# Designing a minibinder against a lasso peptide biosynthesis B2 protein

The target is the lasso peptide biosynthesis B2 protein from Pseudorhodoplanes sp.

Target sequence: MTPRTMRRIYLREAVIMLILARLAVRLLPPARIFGWCNRPLARVRRFAADDTAWIAWGIERASRLPGMTTSCLPRALAAHAMLRRRAIPSRLCLGVARAQENVTAHAWVESGQRMVIGGEDAKDFTLLSAFGSGLT

Starting binder sequence: NREIRRLLDEVLREYDEARDLFEERADPGDEEDRRVMREFFGNLEDNLERFREEAEDDEDLVFVLDAFRQKLREEKRLLLEPQ

A model of the two together, with the target as the first chain:
């Protein structure tokens, strides 16, 4: 499959998943969302570095499209969904950080030892909750 | 917002203390330990609700806090309810 074809497939899926993730965050209680994130995978793939890189690229690229500006939580949820569709185990992480007089929330996704999305900021956050399939 | 930050600091400190106590000394069959832990979860849940009310305009923070509250309720259920 050519790199051009891969870009089209992953970008299109990322746009759809971001829209669905934004709707889910808005319309569903968090318990429903993380219950879904915790459902076991029917099958498990272990070696998926290329797929995780394409997913990360697709989400970042889609987020830059007009009208698709998306906060960290729907982006992480979309990435987790794309990984689940490919039977790739992952962990959706939710955390908080302190900055001067404020508290900031962050969401990121890990798969194996890889930070799929949101990893640039994850080290500054205190982990509060994690959800995922195939985690040990 | 100083109040939100203070509430987060208190919640995280209380949660860490509870985990340490439970891992080291708590006996689910001991009524005194159960009473202390029940009181602790109650205080923690109250502080989380105040925190959530202060954060209500930040959708991401509200979601993160609601997810943490649900995690705590499940931990409370598993640790304090009879098997």
């Amino acid at each position: 499959m050519t790199p051009r074809t891969m870009r089209r497939i992953y970008l299109r899926e990322a746009v759809i998943m971001l829209i669905l993730a934004r709707l889910a965050v808005r319309l569903l209680p968090p318990a429903r969302i993380f219950g879904w994130c915790n459902r076991p995978l029917a099958r498990v793939r272990r070696f998926a570095a290329d797929d995780t890189a394409w997913i990360a690229w697709g989400i970042e690229r889609a987020s830059r499209l007009p009208g698709m500006t998306t906060s960290c939580l729907p982006r992480a949820l979309a990435a987790h969904a794309m990984l689940r569709r490919r039977a790739i185990p992952s962990r959706l992480c939710l955390g908080v950080a302190r900055a001067q007089e404020n508290v900031t929330a962050h969401a990121w996704v890990e798969s194996g030892q890889r930070m799929v999305i949101g990893g640039e900021d994850a080290k500054d956050f205190t982990l509060l909750s994690a959800f995922g399939s195939g985690l040990t | 917002n100083r109040e939100i930050r203070r509430l987060l600091d208190e919640v995280l400190r209380e949660y860490d203390e509870a985990r340490d106590l439970f891992e080291e000394r708590a006996d689910p069959g001991d009524e005194e330990d159960r009473r202390v832990m029940r009181e602790f979860f109650g205080n923690l849940e109250d502080n989380l609700e105040r925190f959530r009310e202060e954060a209500e305009d930040d959708e991401d923070l509200v979601f993160v806090l609601d997810a943490f509250r649900q995690k705590l309720r499940e931990e409370k259920r598993l640790l304090l309810e009879p098997q």

Every structure and every effect on binding described here is a computed prediction, not a measurement.

## Where helix 3 meets the target

The first mutant changes binder Ala67 to Lys. This alanine, in helix 3, rests against the target's Phe34 and Phe131. The mutation is computed to be strongly unfavorable, so the parent sequence, meaning the best design so far, stays as it is. The mutant cannot be placed reliably on the target. A long, charged side chain probably finds neither room nor a polar partner beside these aromatic rings.

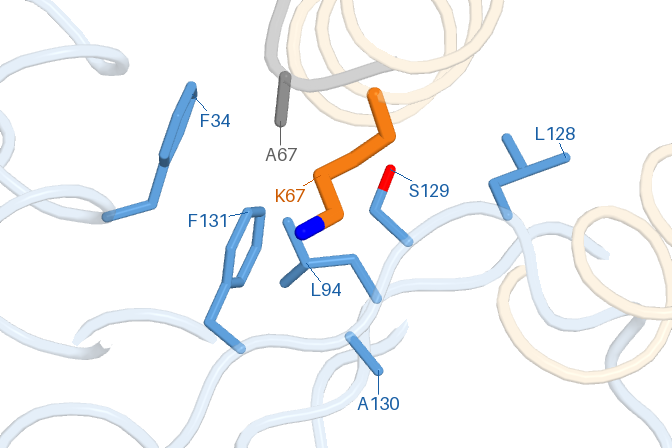
Ala67 (gray) to Lys (orange), with the mutant laid onto the parent's pose near target residues (blue) including Phe34, Leu94 and Phe131. Only one of the repeated predictions is pictured each time, with dashes for its possible hydrogen bonds; the text goes by what most predictions agree on, which may be fewer bonds.

One helical turn along, binder Gln70 touches the target's Ala31. Changing Gln70 to Phe is computed to be favorable, and this mutant becomes the parent sequence. The ring keeps the Ala31 contact and also reaches target Phe34 and Phe131, likely covering a nonpolar patch that glutamine suits poorly. Elsewhere, binder Phe68 gains a backbone hydrogen bond to target Ser129, which binder Lys71 now touches, while binder Asp9 no longer rests against target Arg98.

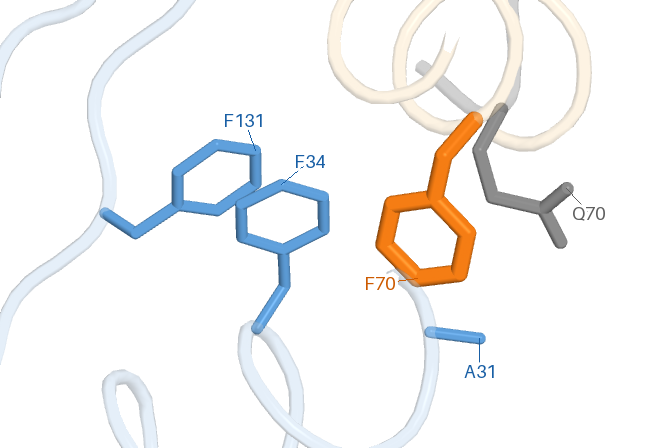
Gln70 to Phe, with target Ala31, Phe34 and Phe131.

The next mutation is Lys71 to Arg. Besides touching target Ser129, the lysine donates a hydrogen bond to the backbone of target Leu128. The exchange is computed to be unfavorable and is dropped. Arginine keeps both interactions and the positive charge, so the contacts do not explain the loss.

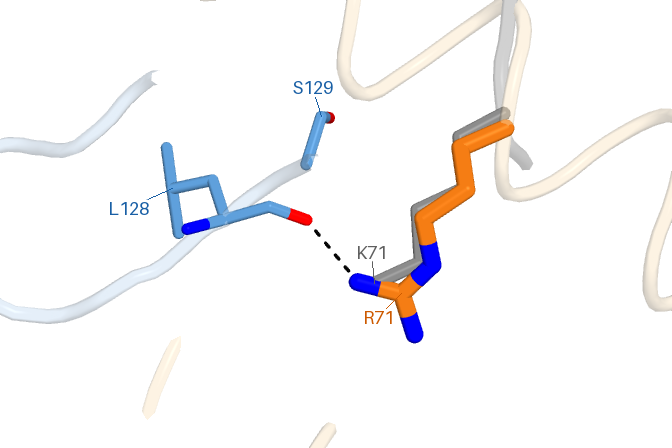
Lys71 to Arg, with target Leu128 and Ser129.

Mutating Ala67 to Ile replaces the binder's methyl group beside target Phe34 and Phe131 with a branched hydrocarbon. The effect is computed to be strongly unfavorable, and alanine stays. Isoleucine additionally reaches target Pro30 and Leu94, but the losses include binder Phe70's contact with target Phe34 and binder Phe68's hydrogen bond to target Ser129. Even nonpolar bulk here seems to prop the helix away from the surface.

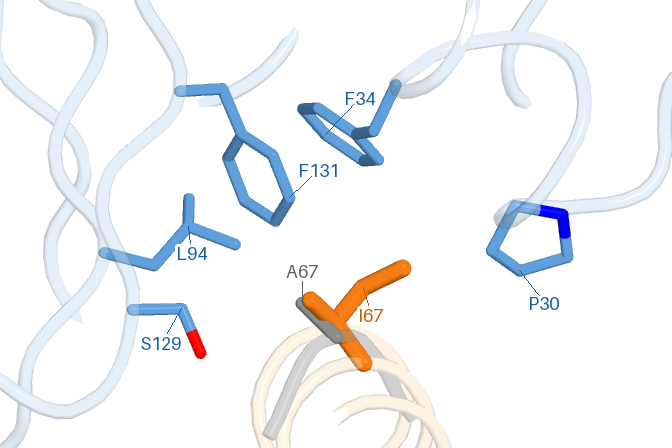
Ala67 to Ile, with target Pro30, Phe34, Leu94, Ser129 and Phe131.

## Along helix 1

Binder Asp20, in helix 1, has no consistent partner on the target. Reversing its charge, Asp20 to Arg, is computed to be neutral and is not kept. Arginine also makes no lasting contact, which probably explains the indifference.

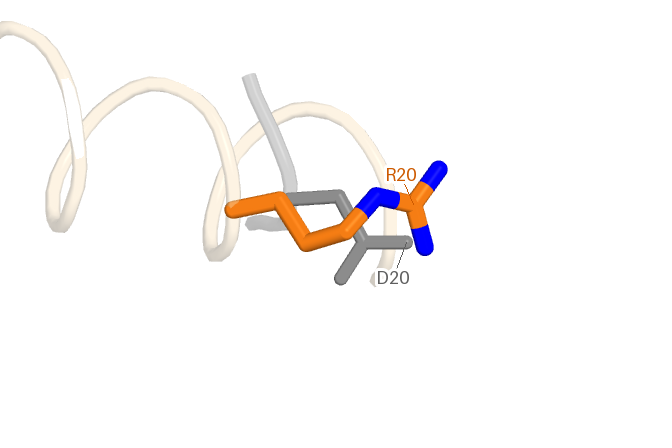
Asp20 to Arg, with no target residue near enough to show.

Earlier in the same helix, binder Arg5 hydrogen-bonds to the backbone of target Gln100 and lies against target Arg98, another positive residue. Arg5 to Val is computed to be favorable and enters the parent sequence. Valine sits against target Glu101 and Asn102, and binder Ile4 also reaches Asn102, although binder Leu8 loses touch with target Arg98. Relief from charge repulsion and a closer fit to this target loop may together outweigh the lost hydrogen bond.

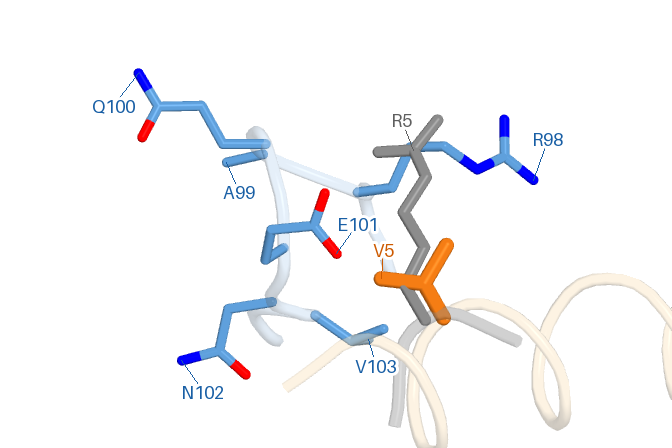
Arg5 to Val, with the target segment from Arg98 to Val103.

## The ends and middle of helix 3

The mutation Glu75 to Arg alters a helix 3 residue with no stable contact to the target. It is computed to make little difference, and the parent sequence stands. Arginine finds no partner either. Nearby, binder Lys71 shifts its hydrogen bond from the backbone of target Leu128 to that of Ala130, apparently at little cost.

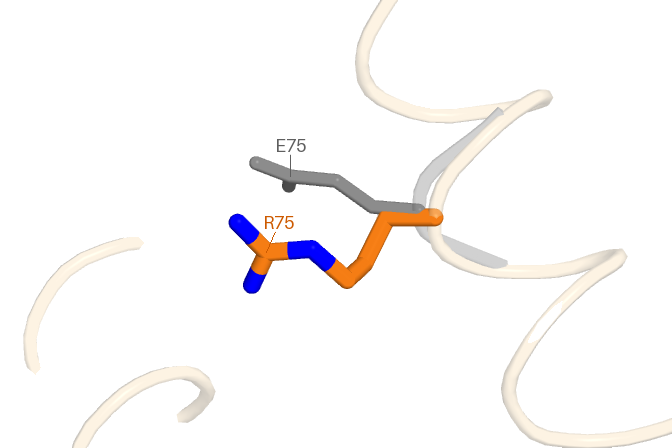
Glu75 to Arg, with no target residue within drawing range.

Toward the other end of the helix, binder Asp60 only grazes target Ser71, Leu73 and Ala105 in the current parent. The computed effect of Asp60 to Ser is negligible, so aspartate remains. Serine merely brushes Ala105, while binder Arg2 gains a salt bridge to target Glu101. The carboxylate at position 60 appears dispensable.

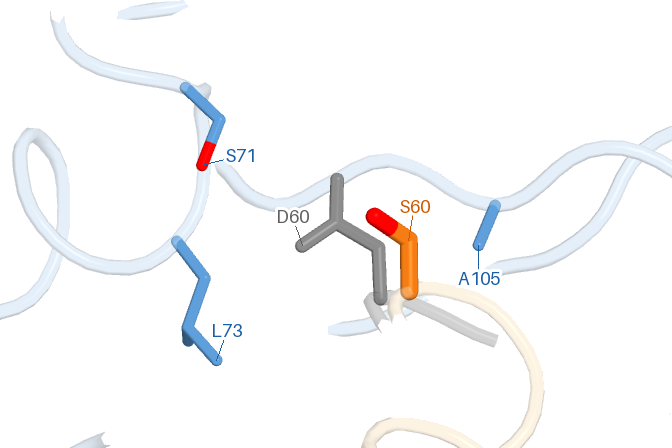
Asp60 to Ser, with target Ser71, Leu73 and Ala105.

Another mutant changes Phe70 to Leu, removing the binder ring that covers target Ala31, Phe34 and Phe131. This is computed to be neutral, and phenylalanine is retained. Leucine contacts target Pro30, Ala31 and Phe34. Both side chains reach Phe34, which glutamine does not, suggesting that nonpolar coverage matters more here than aromaticity.

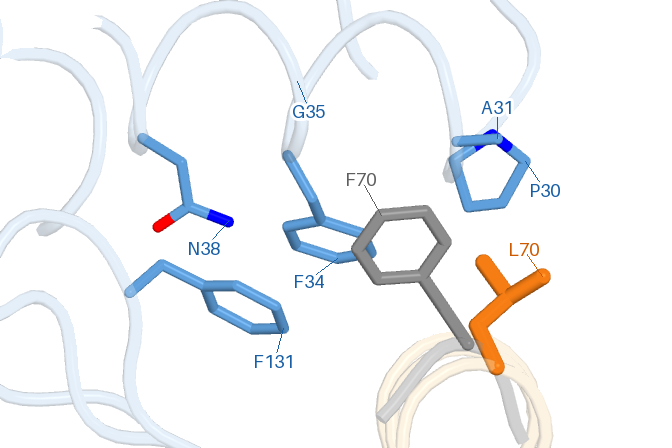
Phe70 to Leu, with target residues including Pro30, Ala31, Phe34 and Phe131.

Changing Ala67 to Gly removes the binder methyl group that faces target Phe34 and Phe131. The mutation is computed to be favorable and is carried forward. Glycine only skims the surface, but binder Phe63 now meets target Leu94, binder Val64 meets target Gly95, and binder Arg2 pairs with target Glu101. Glycine usually destabilizes a helix, yet here it probably repays that cost by letting its neighbors settle closer to the target.

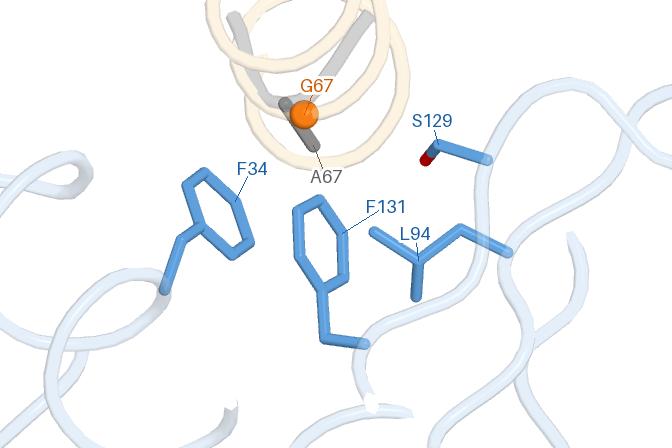
Ala67 to Gly, with target Phe34, Leu94, Ser129 and Phe131.

In the new parent sequence, Gly67 lies in faint contact with target Phe34, Leu94, Ser129 and Phe131. Gly67 to Leu is computed to be strongly unfavorable and is discarded. Leucine presses against target Pro30, Phe34, Leu94 and Phe131, while binder Phe63, Val64 and Phe70 lose their respective contacts with target Leu94, Gly95 and Phe131. Like isoleucine, it seems to act as a wedge, making contacts at its neighbors' expense.

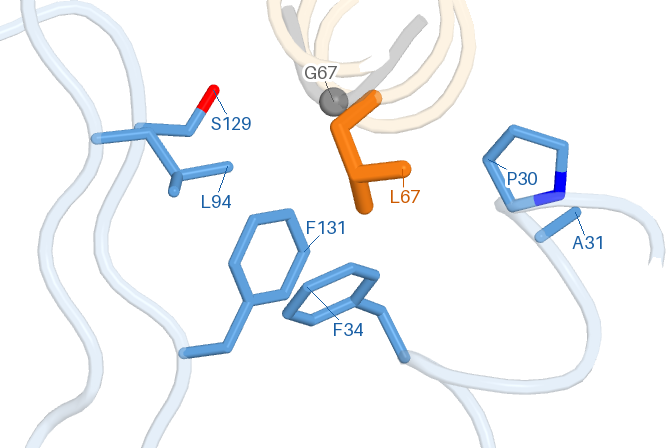
Gly67 to Leu, with target residues including Pro30, Phe34, Leu94 and Phe131.

The adjacent binder residue, Phe68, leans on target Leu128. Mutating Phe68 to His is computed to be unfavorable, leaving the parent sequence unchanged. Histidine still touches Leu128 and adds a hydrogen bond to its backbone, but binder Val64 parts from target Gly95. The new bond probably fails to compensate for a smaller, more polar ring beside a nonpolar side chain.

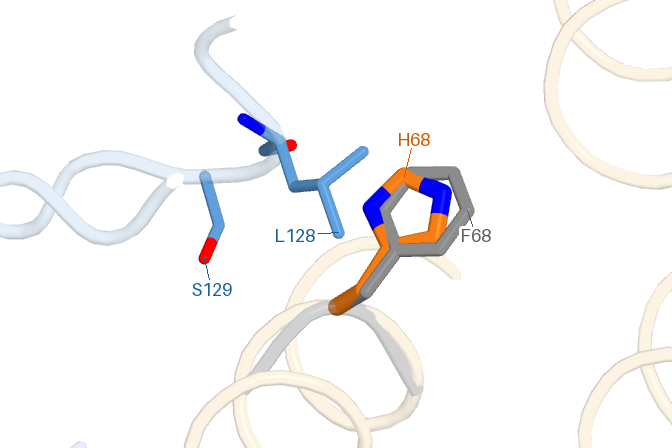
Phe68 to His, with target Leu128 and Ser129.

## The N terminus and helices 2 and 3

At the binder's N terminus, Asn1 shares a backbone-to-backbone hydrogen bond with target Glu101. Asn1 to Ser is computed to have essentially no effect and is not adopted. Serine makes no persistent contact, so this bond at a presumably mobile chain end seems to contribute little.

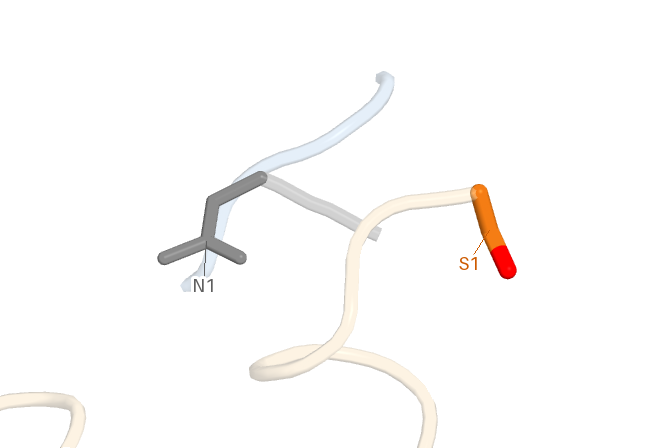
Asn1 to Ser, with the parent laid onto the mutant's pose and no target residue close enough to show.

In helix 2, binder Phe51 makes only glancing contact with target Val103. The change from Phe51 to Leu is computed to be neutral, and the parent sequence is kept. Leucine does not engage the target, although binder Asn1 gains a backbone hydrogen bond to target Asn102 and binder Leu8 touches target Arg98. Position 51 appears marginal to the interface.

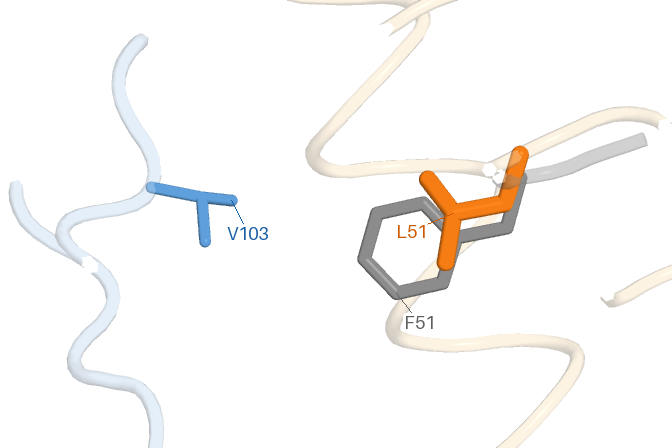
Phe51 to Leu, with target Val103.

Back in helix 3, Phe68 to Ile replaces the binder ring lying against target Leu128. This mutation is computed to be strongly unfavorable and is rejected. Isoleucine still touches Leu128, but binder Val64 loses target Gly95, and binder Lys71 moves from target Leu128 and Ser129 to Ala130 and Phe131. A similar lysine shift is tolerated with Glu75 to Arg, so it is unlikely to be the whole cause. Since histidine costs less than isoleucine, a flat ring may fit here better than a branched chain.

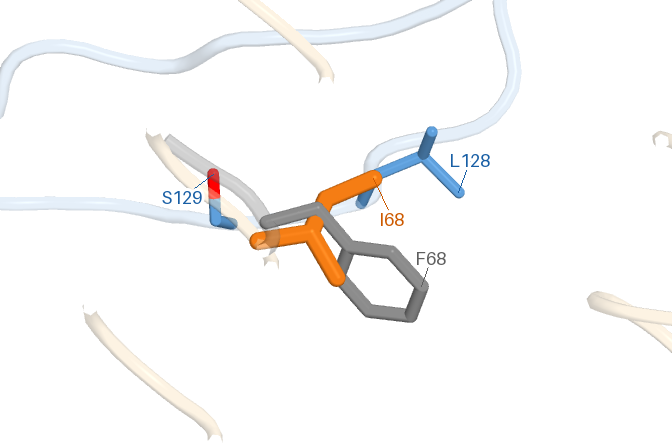
Phe68 to Ile, with target Leu128 and Ser129.

Binder Glu59, near the start of helix 3, has no regular contact with the target. For Glu59 to Pro, the computed effect is negligible, and glutamate stays. Proline likewise makes no contact, and is probably tolerated because a helix's first turn does not need its backbone amide hydrogen.

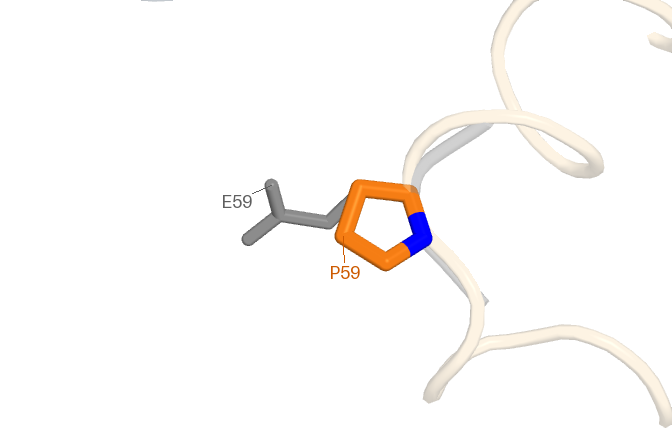
Glu59 to Pro, with no target residue near enough to draw.

The mutation Asn43 to Asp adds a negative charge at a helix 2 position that does not engage the target. It is computed to be neutral and is not retained. Aspartate also lacks a target partner, so its charge is likely too remote to matter.

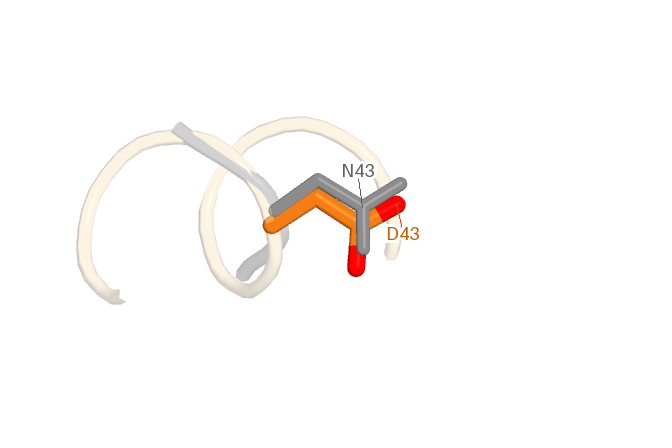
Asn43 to Asp, with no target residue close enough to appear.

## The interface as a whole

The best design combines Gln70 to Phe, Arg5 to Val and Ala67 to Gly. Together these mutations are computed to be strongly favorable relative to the starting binder, and the interface is predicted with confidence.

Final binder sequence: NREIVRLLDEVLREYDEARDLFEERADPGDEEDRRVMREFFGNLEDNLERFREEAEDDEDLVFVLDGFRFKLREEKRLLLEPQ

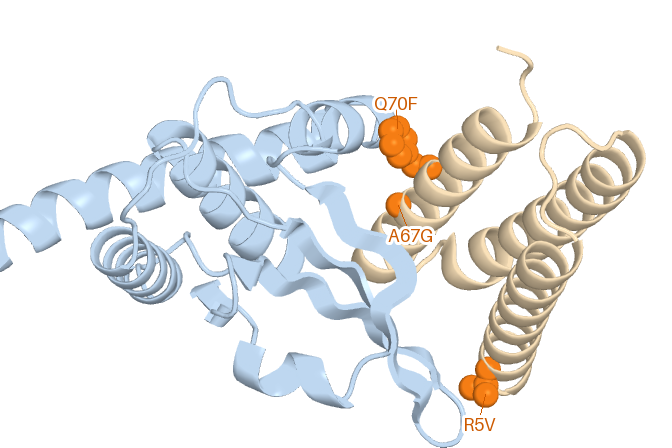
The final complex, with the target pale blue, the binder pale orange and the side chains that differ from the start as orange spheres.

The predictions favor a binder whose helix 3 lies close against the target's nonpolar surface around Phe34, Leu94 and Phe131. On that helix, they prefer glycine at position 67, phenylalanine at 68 against target Leu128, and a large nonpolar residue, phenylalanine or leucine, at 70. Lysine is preferred to arginine at 71. Binder Leu61, Phe63 and Val64 complete this modelled hydrophobic face, although no mutant tests them.

Helix 1 supplies a second contact region, along target Val96 to Val103. Here the predictions favor valine over arginine at binder position 5. Its untested neighbors Ile4 and Leu8 provide nonpolar contacts, while binder Arg2 and Asp9 form salt bridges with target Glu101 and Arg98, respectively.

The predictions weigh against bulk at binder position 67, a polar or branched replacement at 68 and, probably, a positive charge beside target Arg98. The substitutions tried at peripheral positions change little, and an added contact in the center is no predicted gain when it displaces those around it.